Student: The target is small ribosomal subunit protein bS20, from the PVC group: MPHHQAQKKSLRQDAKRYERNRSAKSRVRTLEKKLRATLAKGDVEGARAQFKDVQKALDHAKSRKLLKAETVSRKKGQLAKHVNALAASSAQ

The starting antibody Fv, numbered sequentially along each chain, is: VH: QVQLQQSGAELVRPGTSVKMSCKAAGYTFTNFFLGWIKQRPGHGLEWIGDILLGLGLINYNEKFKVKATLTADTSSVTAYMQLSSLTSEDSAIYYCTRRHRLLIAYWGQGTLVTVSA VL: DIVMTQSPSSLAMSVGQKVTLSCKSSQSLQLESKGRNLLAWYQQKPGQSPKMLVYFATKRASGVPDRFIGSGSGTDFTLTISSVQAEDLADYFCQQSHDLPFTFGAGTKLELK

Structure prediction before any mutation:
């Protein structure tokens, strides 16, 4: 009897955790897609603001252990390079 | 000063392809978007797309994604646009442009393409 | 795509008169973080390439005379020529750079009476 009720509670908690994790990963993907579109049109100021949002979402996913620290660092570095290169393209 | 020198007028047959050029000078070629705009009498101006070599970015207007191919060569400081499967609808003046971020301030002199049977 | 609608399609004026050209967009051109409106105005004389007159809805490009005044925000924009000169006879286009693809209005032709 105790085992049966503990298993039911564990399954409900696992389902809730799965949905929160899926939502956090989806948020990272959505924000990155938005940033890449803004970079494509050349909006440096919009890209800088959106990069902060992507950084927050990546750090949140890292703190929840949904993404490895190396993956987060690599994504941040790649996106920062693009934002910085776009900003520098106006320097002549 | 910024200069964009486009290739000469083209008289071509339907169903063929044409490749036009835009030679740039007076700025760092890889640091600015180099784009293309179509102008037909009575149809106004249509943005085709652009390329930013320093970031490997190529943007196409979906309307032109099959029709136009944008390339560039850093060694000759020249951008190219190829138009395929030409029809009378492709007869126009085509401008190359230099875009700085969100501003299209520099325009080439235009290349007239005439598609005639 | 953002549709740009210009009016009138043509206009005949005498030198010295005030001209007001309208441009309306199907979506707001206001950049969310800065309030800046991503709208430009171009002048095109016969046989010439377009020349930028105004950017960010209100800023005159370098070398553009003070009589060219851009105004408006959101979806409604105006180019005013406070006292038309003979050399101002041209086609005028608005262009949005808020979204790809960039789009242009159909233009207004300014003619001399």
């Amino acid at each position: 009897m105790p085992h049966h009720q503990a298993q039911k509670k564990s399954l409900r908690q696992d389902a809730k955790r799965y949905e929160r994790n899926r939502s956090a990963k989806s948020r990272v993907r959505t924000l990155e897609k938005k940033l890449r579109a803004t970079l494509a049109k050349g909006d440096v100021e919009g890209a800088r603001a959106q990069f902060k949002d992507v950084q927050k979402a990546l750090d949140h996913a890292k703190s929840r252990k949904l993404l490895k620290a190396e993956t987060v660092s690599r994504k941040k570095g790649q996106l920062a390079k693009h934002v910085n290169a776009l900003a520098a393209s106006s320097a002549q | 000063q910024v200069q964009l020198q486009q290739s000469g007028a083209e008289l071509v047959r339907p169903g063929t392809s044409v490749k036009m050029s835009c030679k740039a000078a007076g700025y760092t070629f890889t640091n600015f978007f180099l784009g293309w705009i179509k102008q037909r009498p009575g149809h106004g101006l249509e943005w085709i797309g652009d390329i930013l070599l320093g970031l490997g970015l190529i943007n196409y207007n979906e309307k032109f994604k099959v029709k136009a191919t944008l390339t560039a060569d850093t060694s000759s400081v020249t951008a190219y646009m190829q138009l395929s499967s030409l029809t009378s609808e492709d007869s126009a003046i085509y401008y190359c442009t230099r875009r700085h971020r969100l501003l299209i301030a520099y325009w080439g002199q235009g290349t007239l393409v005439t598609v005639s049977a | 795509d953002i549709v740009m609608t210009q009016s009138p399609s043509s206009l005949a004026m005498s030198v010295g008169q005030k001209v007001t050209l309208s441009c309306k967009s199907s979506q707001s051109l206001q950049l969310e973080s800065k309030g800046r409106n991503l709208l430009a105005w171009y002048q095109q004389k016969p046989g010439q390439s377009p020349k930028m007159l105004v950017y960010f809805a209100t800023k005159r490009a370098s070398g553009v005379p003070d009589r060219f005044i851009g105004s408006g925000s959101g979806t409604d924009f105006t180019l005013t020529i406070s006292s038309v000169q003979a050399e101002d006879l041209a086609d005028y286009f608005c262009q949005q750079s808020h979204d790809l693809p960039f789009t242009f209005g159909a233009g207004t032709k300014l003619e001399l009476k």

Tutor: Every structure and binding outcome here is predicted, and none is measured.

Student: What's the binding outcome of heavy N31Y, L55K and R101G with light K59N?

Tutor: No meaningful predicted shift, so the starting design stays the template. In CDR-H3, heavy G101 gives up arginine's packing against target V44 and hydrogen bond to S90. Heavy K55 keeps only target H82, while heavy Y31 picks up A85. Gains may offset losses.

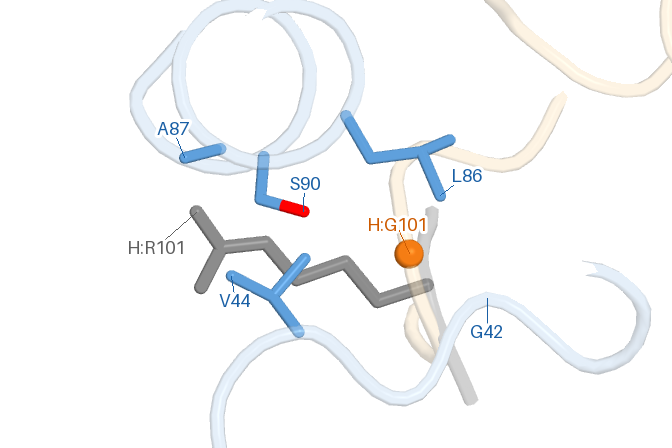
Heavy R101G near target V44 and S90, with the old side chain gray, the new orange and target residues blue. Here and below, any dashes link polar atoms that lie close in one sampled model; the text follows the consensus of the predictions, so the two can differ.

Student: I only have budget for candidates that improve binding. Does heavy F33W qualify?

Tutor: It doesn't; predicted binding goes down. Heavy F33 in CDR-H1 rests against target G42, and with tryptophan the antibody can't be placed reliably. The larger ring may not fit.

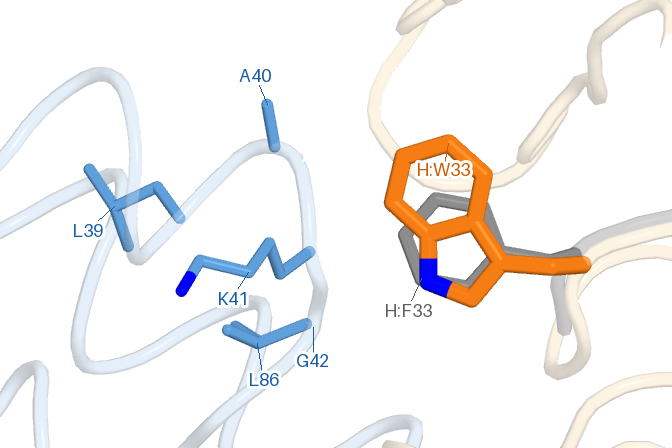
Heavy F33W near target G42 and L86.

Student: Would heavy N31Y and F32H with light T58S be worth keeping?

Tutor: Not especially; predicted binding barely changes. Heavy Y31 still touches target S89 but loses its backbone hydrogen bond, and heavy H32 lets go of Q92. New packing on target A40 and K41 may compensate. Light 58 makes no lasting contact either way.

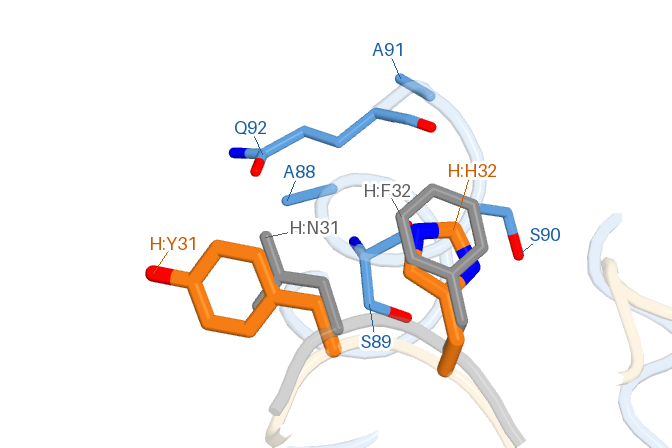
Heavy N31Y and F32H near target S89 and Q92.

Student: What's the outcome of heavy G26A, N59K and L102D with light F102W?

Tutor: A large predicted reduction, with no dependable pose. In the template, heavy N59 hydrogen-bonds to target A40's backbone, and heavy L102 lies against K41 and D43. Aspartate might repel D43, but no change is isolated.

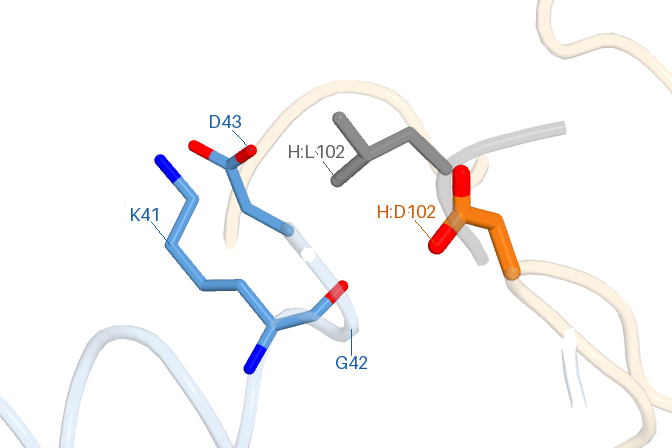
Heavy L102D near target K41 and D43.

Student: Does heavy L55D qualify for my budget?

Tutor: It qualifies; predicted binding goes up sharply, making this the template. The CDR-H2 leucine touches target H82, A85 and L86. Aspartate leaves L86 but adds a hydrogen bond to H82, whose ring can donate one to a carboxylate. Elsewhere, heavy R99 gains a bond to target A40's backbone while CDR-H1 sheds contacts, so the benefit may partly reflect a resettled interface.

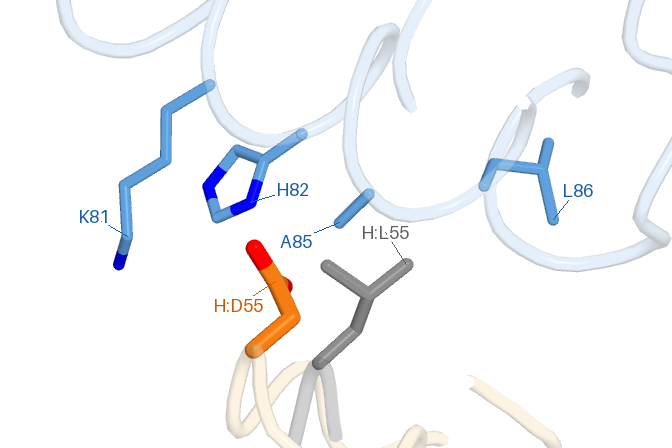
Heavy L55D near target H82, A85 and L86.

Student: If heavy D55A and R98I with light L31K were adopted, would they be worth keeping?

Tutor: Not especially; modelled binding barely moves. Heavy A55 loses the bond to target H82, and heavy 98 has little contact to lose. Light K31 in CDR-L1 forms salt bridges with target D43 and E45, possibly repaying the loss.

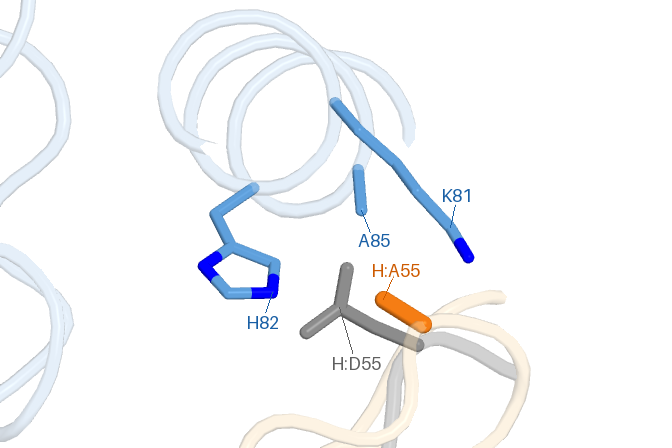
Heavy D55A near target H82 and A85.

Student: What's the binding outcome of heavy H100Q?

Tutor: No meaningful shift is predicted. Histidine hydrogen-bonds to target S90's backbone, whereas glutamine only grazes S90 and Q92, suggesting that bond is dispensable.

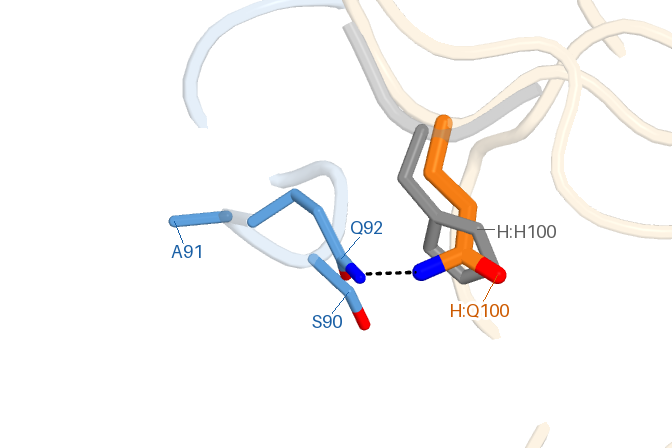
Heavy H100Q near target S90 and Q92.

Student: Do heavy N31P, F32R and F33Y with light L100F qualify?

Tutor: They don't; predicted binding falls steeply, and the pose is uncertain. In the template, heavy N31 and F33 touch target S89 and L86, and light L100 touches A40. Proline might distort CDR-H1, or the larger rings might crowd the target.

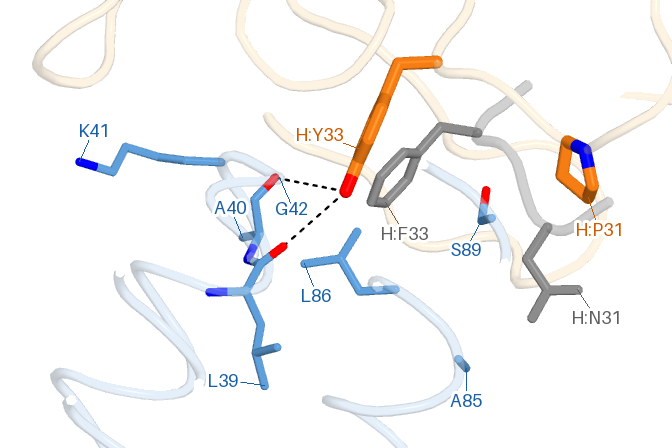
Heavy F33Y and N31P near target L86 and S89.

Student: Would heavy L57D with light S97F and L100F be worth adopting?

Tutor: No, expected binding declines greatly, with no reliable placement. Heavy L57 and light L100 normally cover target L39 and A40. A charge against that nonpolar patch could be costly, as could extra bulk in CDR-L3.

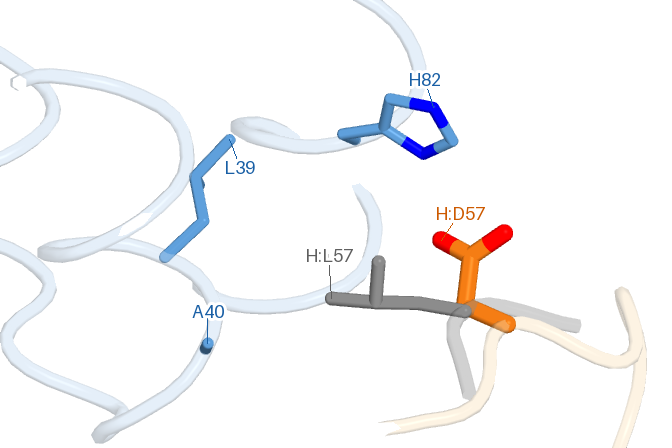
Heavy L57D, overlaid on the template's pose, near target L39 and A40.

Student: What comes of heavy N31S and R99Y with light L100P and F102P?

Tutor: A large reduction in predicted binding, leaving the pose unresolved. Heavy R99 hydrogen-bonds to the backbone of target A40 and K41, which light L100 and F102 also touch. Tyrosine probably can't reproduce those bonds, and prolines may bend CDR-L3.

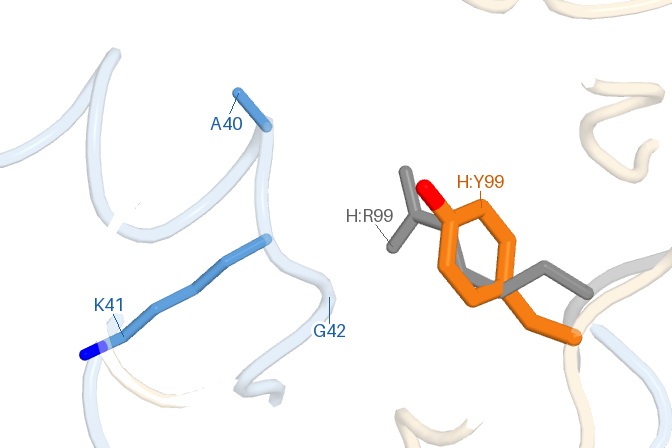
Heavy R99Y, overlaid on the template's pose, near target A40 and K41.

Student: Do heavy L52F, D55I, H100Q and L102R earn a place in my budget?

Tutor: They do; predicted binding goes up, and this candidate becomes the template. Heavy F52 and I55 both pack against target L86, though the hydrogen bond to H82 goes. Heavy Q100 bonds to target S89's backbone, and heavy R102 forms a salt bridge with D43 despite the like charge of nearby K41. Nonpolar packing and charge pairing may both contribute.

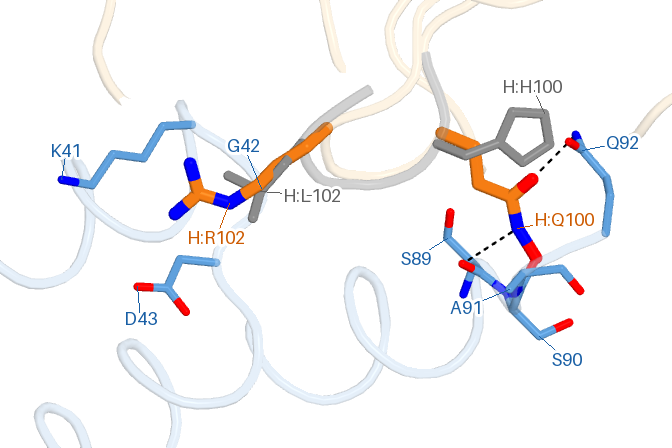
Heavy L102R and H100Q near target K41, D43 and S89.

Student: Would heavy R102N be worth keeping?

Tutor: Not especially; computed binding barely changes. Asparagine loses the salt bridge to target D43 but also removes the positive charge beside K41, and CDR-L1 gains contact with D43 and E45. These effects may cancel.

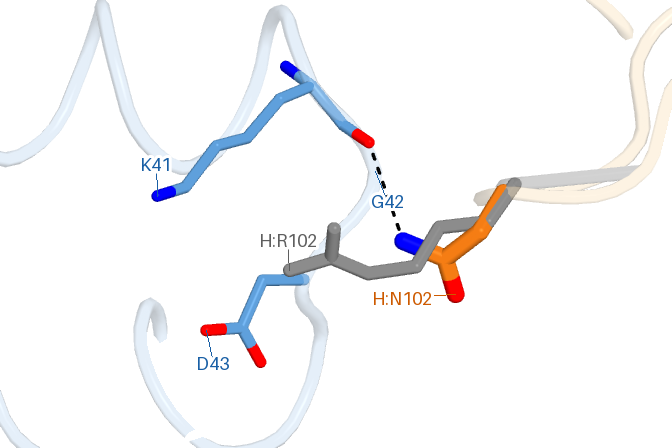
Heavy R102N near target K41, G42 and D43.

Student: What's the outcome of heavy L57Y, R102Y and Y106N with light F102D?

Tutor: A large predicted reduction. Tyrosine can't keep heavy R102's salt bridge to target D43, and at heavy 57 it may crowd L39 and A40. Without a trustworthy pose, the cause stays open.

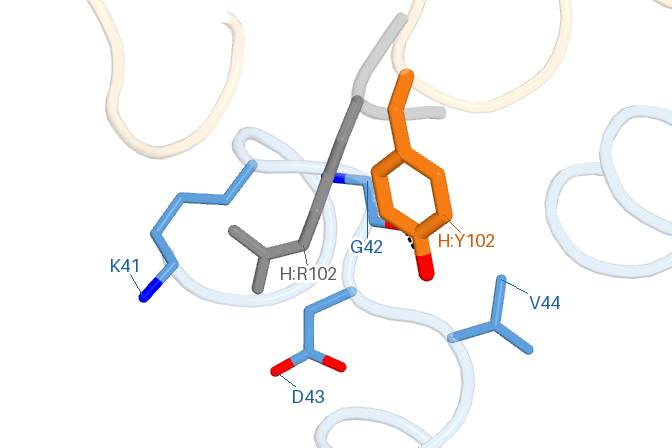
Heavy R102Y near target K41 and D43.

Student: Do heavy I55M, L57M, R99G and Q100E qualify?

Tutor: They don't; modelled binding goes down. The methionines preserve the nonpolar packing, but heavy G99 loses the bonds to target A40 and K41, and heavy E100 merely brushes S89 and S90. Losing arginine is a plausible cause, though it isn't tested alone.

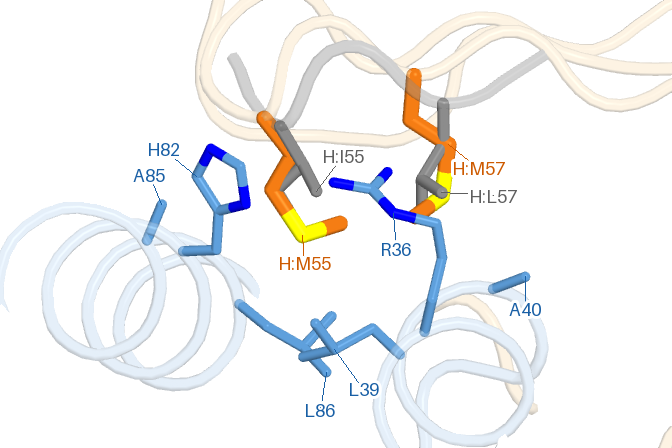
Heavy I55M and L57M near target L39, A40 and H82.

Student: If heavy F32T and L57M with light L31Y were adopted, would they be worth keeping?

Tutor: Yes, predicted binding improves, and they join the template. Light L31 only skims target D43, whereas tyrosine packs against D43 and E45 and hydrogen-bonds to D43 and G46's backbone. A ring with a hydroxyl seems suited to that acidic patch. Flexible heavy M57 keeps target L39 and A40 and reaches R36, while heavy T32 has no stable contact. The credit can't be divided among them.

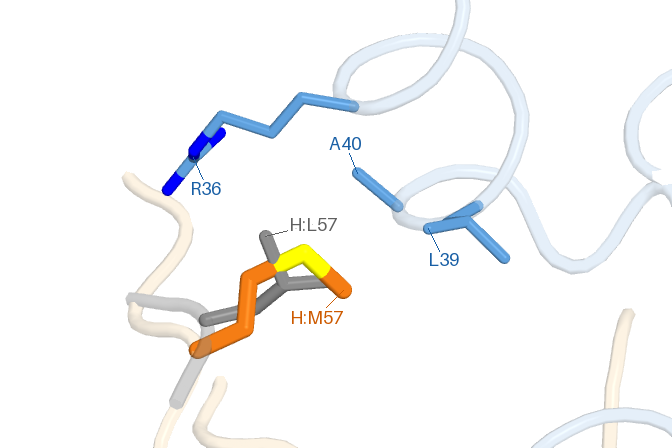
Heavy L57M near target R36, L39 and A40.

Student: Which design comes out best?

Tutor: That candidate, predicted to bind far better than the start. It carries heavy F32T, L52F, L55I, L57M, H100Q and L102R, plus light L31Y: VH: QVQLQQSGAELVRPGTSVKMSCKAAGYTFTNTFLGWIKQRPGHGLEWIGDIFLGIGMINYNEKFKVKATLTADTSSVTAYMQLSSLTSEDSAIYYCTRRQRRLIAYWGQGTLVTVSA VL: DIVMTQSPSSLAMSVGQKVTLSCKSSQSLQYESKGRNLLAWYQQKPGQSPKMLVYFATKRASGVPDRFIGSGSGTDFTLTISSVQAEDLADYFCQQSHDLPFTFGAGTKLELK

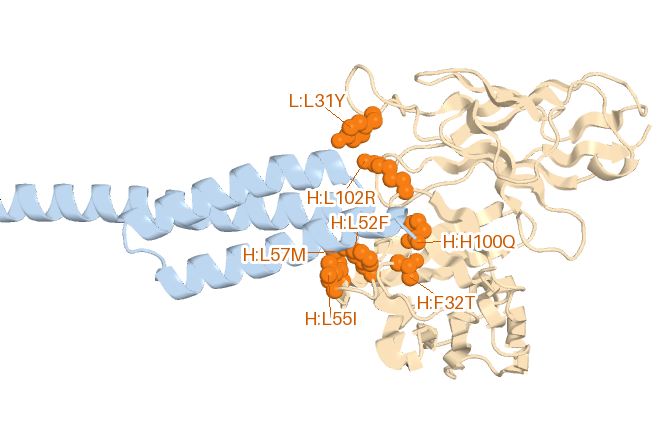
The final complex, with the target pale blue, the binder pale orange and changed side chains as orange spheres.

Student: What does this target want from a binder?

Tutor: The predictions favor nonpolar side chains over target L39, A40, A85 and L86: phenylalanine at heavy 33 and 52, methionine or leucine at heavy 57, and leucine at light 100. Facing target H82, heavy 55 does well with aspartate, the only change that helps in isolation, though isoleucine also serves alongside other changes.

Around target A40 to G46, they favor polar partners: heavy R99 for the backbone, light D99 for K41, and light Y31 for D43 and E45. Heavy R101 and R102 make broad contact but appear replaceable.

They argue against tryptophan at heavy 33. Less certainly, since the changes come in groups, they also disfavor removing heavy R99, putting aspartate or tyrosine at heavy 57 or 102, and adding bulky rings or prolines to CDR-L3.